# Nanobody mutations against ribosomal protein bL25

The target was large ribosomal subunit protein bL25 from Myxococcota.

Target sequence: MEKIAIKAEVREKRGKGPARRLRAAGKLPGVVYGPGVDATPIALSPRALEAGLRTEKRRNQVFELELGETKHSVMVRDLLVHPVSRALLHVDFYVVSEDRPVHTSVPVVTKGRSRGVQRGGKLRQAIRTIDIVAAPSDIPASVVVDITNLDIGDSVYVESLELPANVKATSAPRQFVLGVEEDKRAAARAEAEAAGNGKK

Starting nanobody (VHH), numbered sequentially along the chain: QVQLQESGGGLVQAGGSLRLSCAASGSFFRIILAGWYRQAPGKEREQVAGITRRGYTNYADSVKGRFTISRDNDTVYLQMNSLKPEDTAVYYCAADLFDPESGELEFDYWGQGTQVTVSS

A model of the two together, with the target as the first chain:
């Protein structure tokens, strides 16, 4: 498992102008918490966090949080972003471990060109992410659905998704994910053209 | 400027319940990280419950199962059930606040405290 290291310091509670000091030093305030770890206010440089959030894992990136002599494997639980400047304002880290599965969401992406779409159908994707449970190292960047052999009228449900090893979906097995539908507008146009040509 | 104000303390018999409230002045402020703390005479202040912006909660072992922290945008609550004489203390609300107008986080606001007394 590739972890991105982040050095952090415990923030002392109570002090005149603590936000001003953090901002002047270029530090991002946050909190770390989880099983066996009481919520601990922290300060960190945002660079490693920003780099980690730009990986293909995005919000599912695992970090190694170095807090003095202690190290924690963490994931971002919450992220406060300034609504105008988009600057990071605050981060919540949740402590994770390989022996505790994590509940999270991953994107559903398609691969290939559908046979049904080539024949005039329309791809409809009802859900863009699925909920999963997996150990931190087993969380994929996305779930890929090969749609090459989908024809008009075919559907993919959660139960038919090919999930990576040790990943389980928590969504309902019969939940519709995507399918190829008849393009009713194109079919209606074709029928109208045939009817117009077939009369007189 | 911004002030935290606790309410809901008082005298209650063992086994009883109280609900504490803590409100930040100004409807524009958003609570980021909040908690309830208590300090009995001669003891150090301890956190009894905490809550994050997204509602993740934590509790001291001594109150787990009896106390429930909750929140809305500008108010934090502590429901205290099955109170024991050992719960007697001054209870303080503390919070980190976000001001959306300035875009600034302001840390470690504390209320003045409210007395909770549990008689046997």
């Amino acid at each position: 498992m590739e972890k991105i290291a982040i050095k952090a310091e415990v923030r002392e509670k109570r002090g005149k102008g603590p936000a001003r000091r953090l901002r002047a030093a270029g530090k991002l305030p946050g909190v770390v918490y989880g099983p066996g770890v009481d919520a601990t206010p922290i300060a960190l440089s945002p660079r490693a966090l920003e780099a980690g959030l730009r990986t293909e894992k995005r919000r599912n990136q695992v970090f190694e949080l170095e807090l003095g002599e202690t190290k924690h494997s963490v994931m971002v639980r919450d992220l406060l972003v300034h609504p105008v400047s988009r600057a990071l304002l605050h981060v919540d880290f949740y402590v994770v471990s390989e022996d505790r599965p994590v509940h999270t969401s991953v994107p559903v992406v398609t691969k290939g060109r559908s046979r049904g779409v080539q024949r005039g159908g329309k791809l409809r994707q009802a859900i863009r992410t699925i909920d999963i449970v997996a150990a931190p190292s087993d969380i994929p960047a996305s779930v890929v659905v090969d749609i090459t052999n989908l024809d008009i009228g075919d559907s993919v449900y959660v139960e038919s998704l090919e999930l990576p090893a040790n990943v389980k979906a928590t969504s309902a097995p019969r939940q519709f994910v995507l399918g190829v539908e008849e393009d009713k507008r194109a079919a209606a146009r074709a029928e109208a053209e045939a009817a117009g040509n077939g009369k007189k | 400027q911004v002030q935290l104000q606790e309410s809901g303390g008082g005298l209650v018999q063992a086994g009883g319940s109280l609900r504490l409230s803590c409100a930040a002045s100004g409807s524009f402020f958003r609570i980021i990280l909040a908690g309830w703390y208590r300090q009995a005479p001669g003891k150090e202040r301890e956190q009894v419950a905490g809550i994050t912006r997204r509602g993740y909660t934590n509790y001291a072992d001594s109150v787990k199962g009896r106390f429930t922290i909750s929140r809305d945008n500008d108010t934090v609550y502590l429901q205290m059930n099955s109170l024991k004489p050992e719960d007697t203390a001054v209870y303080y609300c503390a919070a980190d606040l976000f001001d959306p107008e300035s875009g600034e986080l302001e840390f470690d606001y504390w209320g003045q405290g409210t007395q909770v007394t549990v008689s046997s």

All structures and binding effects described here come from prediction, not measurement.

## 1. L33W and R53Y

Judged against the starting sequence, L33W with R53Y conferred diminished predicted binding. Binder L33, in CDR1, had rested on target V31, while R53, in CDR2, had formed a salt bridge with target D78. The mutant could not be placed reliably, so extra bulk and lost charge were both plausible causes.

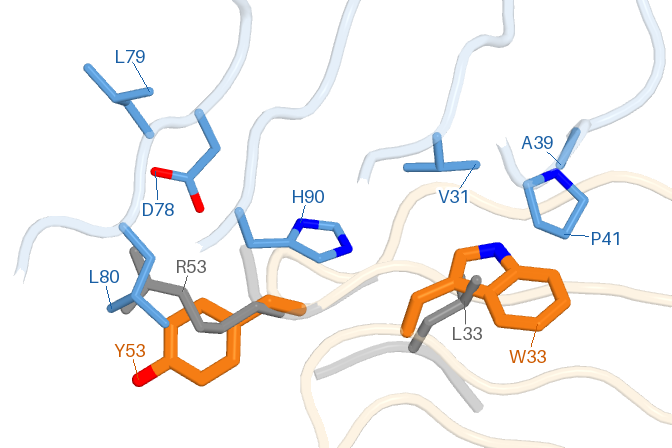
L33W and R53Y near target V31 and D78, with old side chains gray, new ones orange and target residues blue. Each close-up shows one of several predicted models, with close polar atoms joined by dashes; the text counts only contacts that most of the models share.

## 2. R53H and N58V

With R53H and N58V, the binder was predicted to underperform the parent sequence. Its position on the target became uncertain. Mostly neutral histidine was probably a poor substitute for arginine opposite target D78, though the loss of N58, a CDR2 residue that only grazed target A39, may also have mattered.

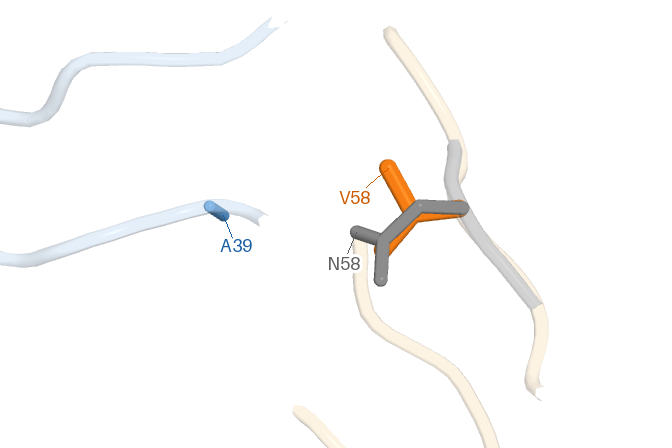
N58V beside target A39, with the mutant overlaid on the earlier design's pose.

## 3. L33I and D108W

With L33I and D108W introduced, predicted affinity fell sharply. Binder L33 had touched target V31, and D108, in CDR3, had lain against target R14. No dependable complex emerged, but exchanging a small acid for a large aromatic beside a basic loop seemed the harsher change.

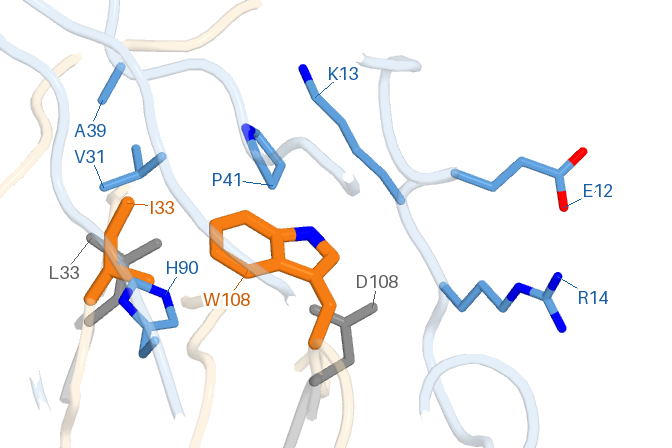
D108W and L33I with target K13, R14 and V31.

## 4. Y56H and F98L

Y56H with F98L weakened predicted binding. In the parent sequence, Y56 of CDR2 packed against target Y33 and Y94, and F98 of CDR3 against target L80 and L89. Both replacements were smaller, but without a trustworthy model of the complex, neither could be blamed.

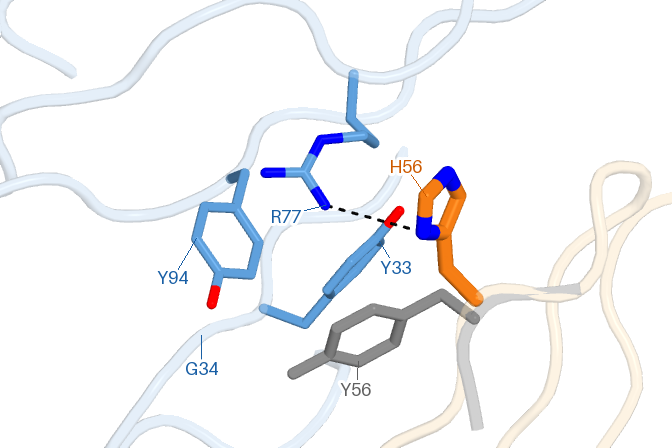
Y56H near target Y33 and Y94.

## 5. T52M and D96W

Relative to the parent sequence, T52M with D96W conferred greatly diminished predicted binding. Binder T52, in CDR2, had sat against target Y33, and D96, in CDR3, had paired with target R11. The binding arrangement was unresolved; methionine may have crowded its site, and tryptophan could not supply the negative charge.

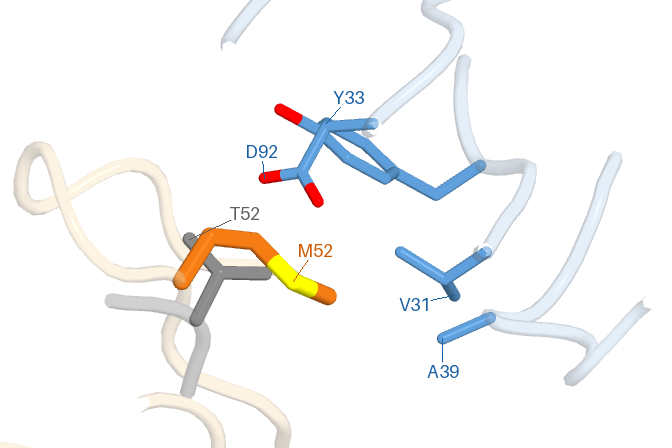
T52M near target V31 and Y33.

## 6. Y56M and F107Y

The Y56M, F107Y mutant underperformed the parent sequence in the prediction. Methionine removed the ring facing target Y33 and Y94. Tyrosine added a hydroxyl where F107, in CDR3, had nestled among target R11, A19, L22 and P29. That largely nonpolar patch might have disfavored it, although the mutant's placement was too uncertain to tell.

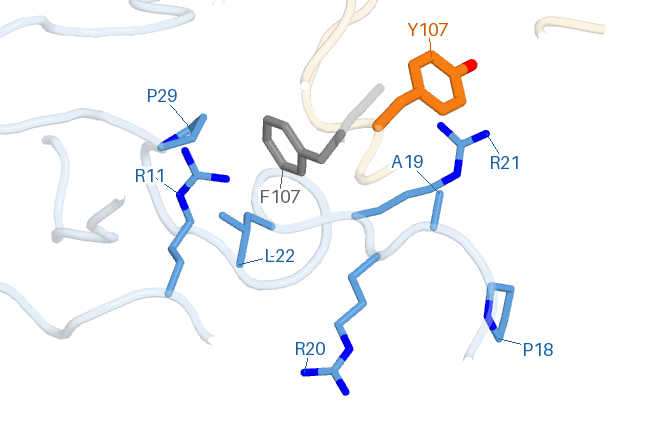
F107Y among target R11, A19, L22 and P29.

## 7. R53M and E104K

Once R53M and E104K were introduced, computed affinity dropped steeply. Binder R53 had paired with target D78, and E104, in CDR3, with target R23. No reliable pose remained. Neutralizing one charge and reversing the other presumably cost these attractions and could have added repulsion.

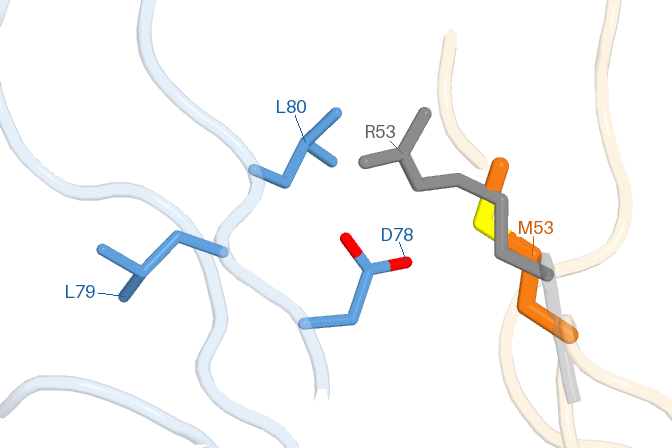
R53M beside target D78 and L80.

## 8. D96Q and L105D

D96Q with L105D greatly weakened predicted binding. Glutamine lacked the charge that had paired binder D96 with target R11, while aspartate put a charge where L105, in CDR3, had leaned on target H90. Either could have been costly, and the mutant gave no credible pose to inspect.

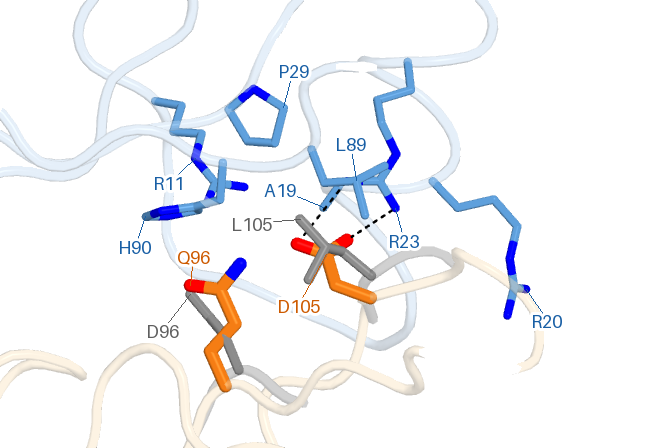
L105D and D96Q with target R11 and H90.

## 9. T52P and Y56N

Compared with the parent sequence, T52P with Y56N conferred much poorer predicted binding. Both binder residues had contacted target Y33, and Y56 also reached target Y94. The complex was ill defined; proline may have distorted CDR2 while asparagine offered less packing surface.

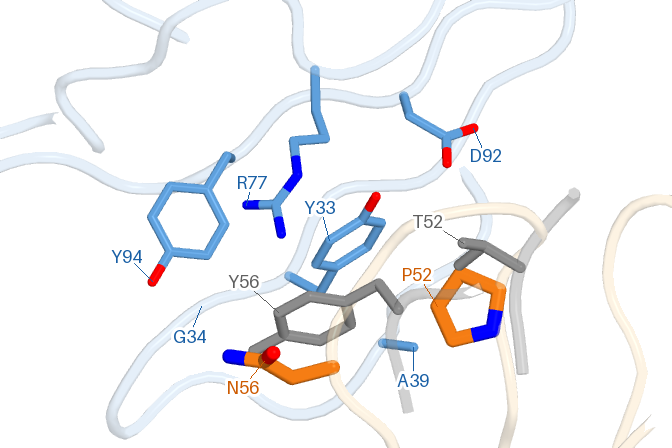
Y56N and T52P around target Y33 and Y94.

## 10. R54H and F107L

With R54H and F107L, the binder was predicted to outperform the parent sequence. In CDR2, H54 traded arginine's salt bridge to target D78 for a hydrogen bond, kept packing there and also touched target R77. A neutral ring may have suited these mixed charges better. Binder L107 retained target R11, A19 and P29 but lost L22.

Elsewhere, binder D108 gained salt bridges to target R11 and K13, while E104 lost its bridge to target R23. Both mutations were carried forward, their separate contributions unknown.

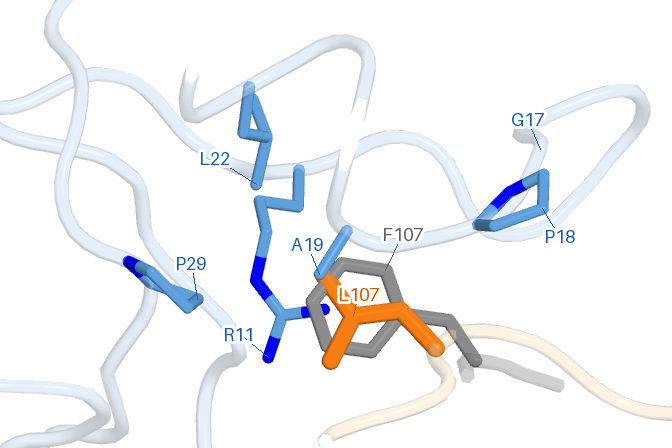
F107L among target R11, A19, L22 and P29.

## 11. T52N and D108Y

With T52N and D108Y introduced, predicted affinity fell a long way. Asparagine replaced the threonine against target Y33, and tyrosine removed the acid now pairing with target R11 and K13. The mutant lacked a convincing pose, but the result echoed the earlier aromatic substitution at binder position 108.

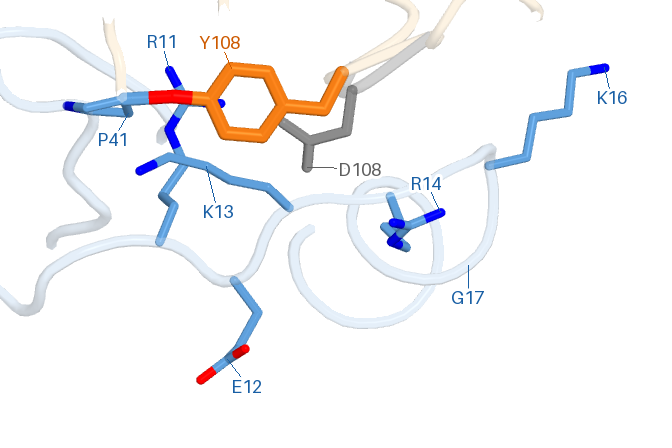
D108Y near target R11, K13 and R14.

## 12. I32L and Y56H

I32L with Y56H strengthened predicted binding. In CDR1, L32 kept isoleucine's contact with target H90 and also reached target L80. Binder H56 preserved tyrosine's packing on target Y33 and G34 and its hydrogen bond to the G34 backbone, adding another to the backbone of target V37. Binder S102 gained a backbone hydrogen bond with target H82, while D108 lost its bridge to target R11.

Both mutations joined the parent sequence. Y56H had also appeared in the weaker mutant 4, so its effect apparently depended on the accompanying changes.

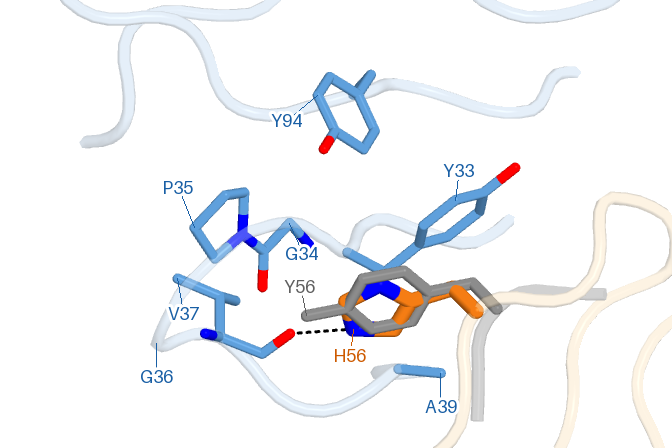
Y56H beside target Y33, G34 and V37.

## 13. L32I and F98S

Against the parent sequence, L32I with F98S conferred essentially no change in predicted binding. Restoring isoleucine kept target H90 but gave up L80. Serine barely reached target L80, whereas phenylalanine had covered L80 and L89. The contacts did not explain the tie, which suggested that this packing was dispensable here. Neither mutation was kept.

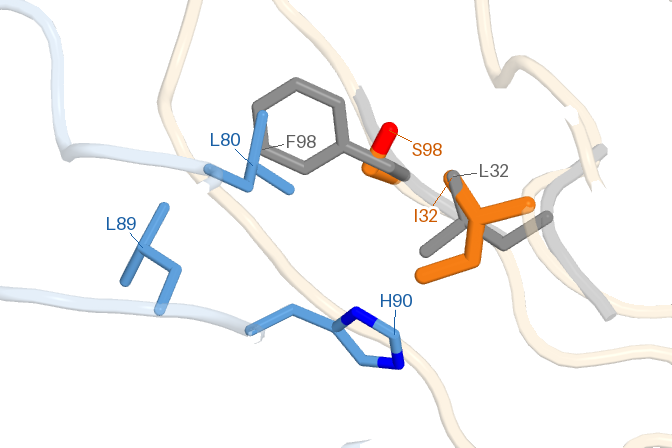
L32I and F98S with target L80, L89 and H90.

## 14. T52L and D96N

The T52L, D96N mutant was predicted to underperform the parent sequence badly. Leucine added bulk beside target Y33, and asparagine kept aspartate's shape without the charge that paired with target R11. No secure placement was found, and again either position could have been responsible.

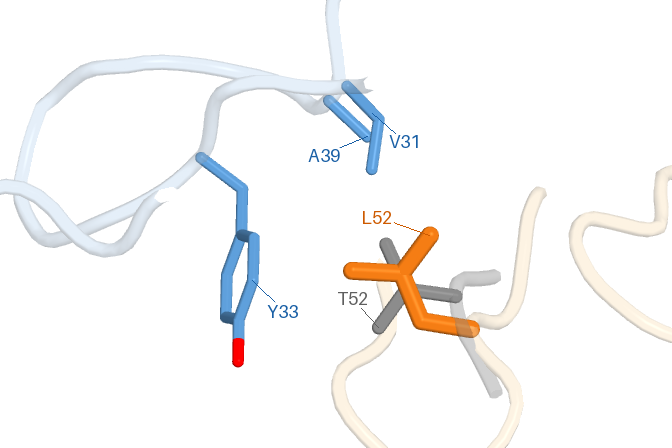
T52L near target V31 and Y33.

## 15. L33T and E101D

With L33T and E101D introduced, predicted affinity held about steady. Binder L33 had packed on target V31 and P41, whereas threonine only brushed V31. CDR3 position 101 grazed target P83 with either acid. Binder D108 regained its salt bridge to target R11, perhaps offsetting the lost packing. The parent sequence stayed unchanged.

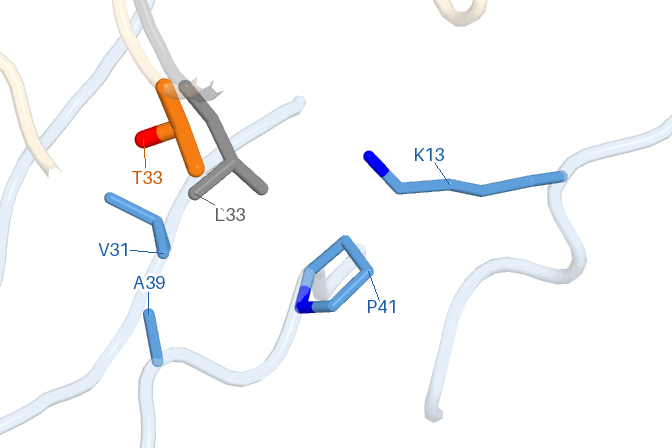
L33T near target V31 and P41.

## 16. T52W and R53Y

T52W with R53Y severely weakened predicted binding. Binder T52 had touched target Y33, while R53 by now packed on target D78 and L80 and formed salt bridges with D78 and D92. The mutant's pose was unreliable, but adjacent aromatics plausibly crowded the site while removing its complementary charge.

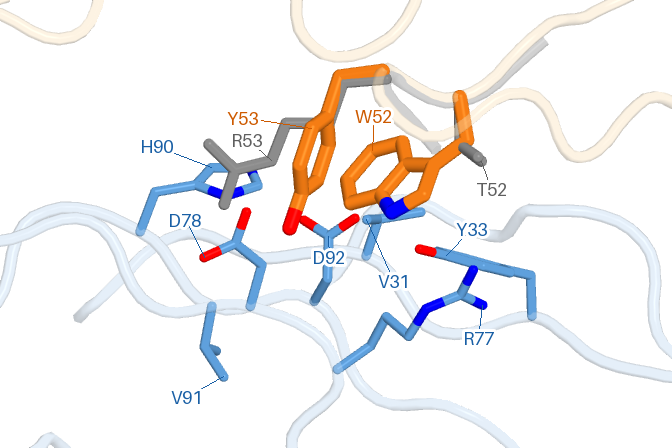
R53Y and T52W near target Y33, D78 and D92, with the mutant overlaid on the earlier design's pose.

## 17. G103L and L105I

Judged against the parent sequence, G103L with L105I conferred improved predicted binding. In CDR3, G103 had only skimmed target H82, P83 and L89; leucine packed properly against H82 and P83. Binder position 105 shifted from target A19 to L89 and H90.

This added nonpolar contact apparently outweighed the losses: binder L32 left target L80, F98 left target L89, and S102 lost its hydrogen bond to target H82. The mutations were carried forward together.

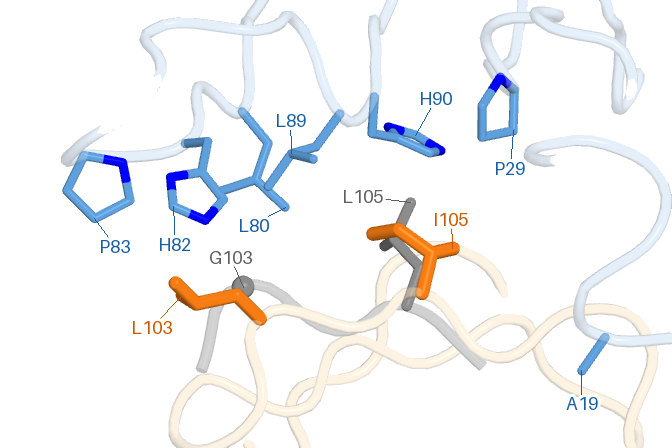
L105I and G103L with target H82, P83, L89 and H90.

## 18. L33V and L107I

With L33V and L107I, the binder underperformed the parent sequence in the prediction. Shorter valine kept target V31 but lost P41. Binder L107 had been touching target R11, L22 and P29, and isoleucine lost R11. Binder D108 also lost its packing on target K13 and its hydrogen bond to the R14 backbone.

New contacts, from binder L32 to target L80, E44 to target R14 and N58 to the target A39 backbone, apparently did not compensate. Neither mutation was kept.

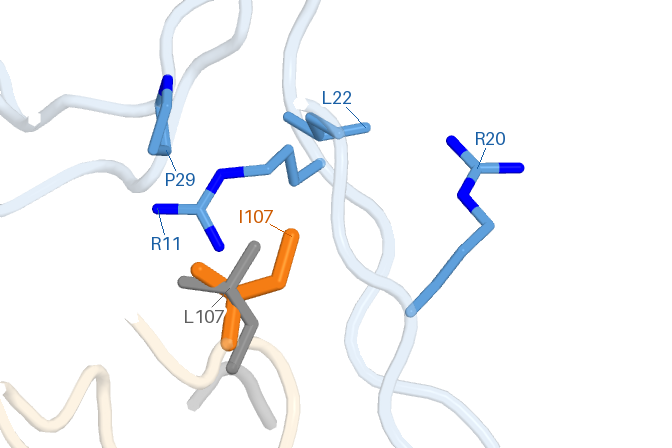
L107I among target R11, L22 and P29.

## What the target wanted from a binder

The best design was mutant 17, carrying I32L, R54H, Y56H, G103L, L105I and F107L. It was predicted to bind far better than the start, with a confidently modelled interface.

Final sequence: QVQLQESGGGLVQAGGSLRLSCAASGSFFRILLAGWYRQAPGKEREQVAGITRHGHTNYADSVKGRFTISRDNDTVYLQMNSLKPEDTAVYYCAADLFDPESLEIELDYWGQGTQVTVSS

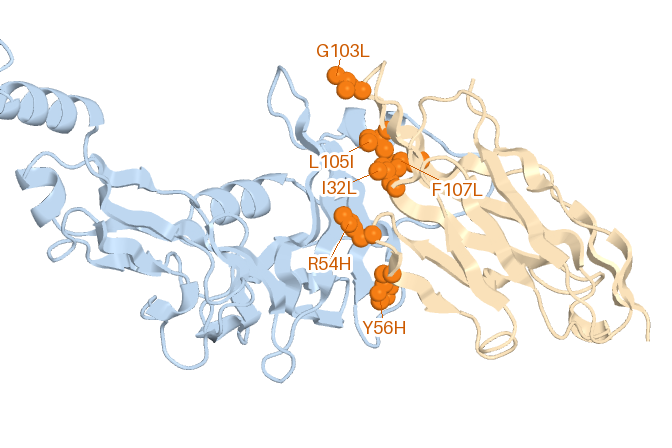
The final complex, with the target pale blue, the binder pale orange and side chains changed from the start as orange spheres.

The predictions favored complementary charges: binder R53 opposite target D78 and D92, D96 opposite target R11 and K13, and E104 opposite target R23. Binder D108 suited the basic loop around target K13 and R14. In CDR2, they favored compact threonine at 52 against target Y33, with histidines at 54 and 56 that could both pack and hydrogen bond, to target D78 and the G34–V37 loop respectively.

Aliphatic side chains were favored for much of the remaining packing: binder L103 on target H82 and P83, I105 on target L89 and H90, L107 on target R11, L22 and P29, L32 on target H90, and L33 on target V31 and P41. Binder positions 32, 33, 98 and 101 showed some tolerance.

The predictions argued against replacing binder T52, R53 or D96, placing aromatics at 108, reversing the charge at 104 or introducing an acid at 105. Every mutant changed two residues, so these preferences remained inferences from pairs.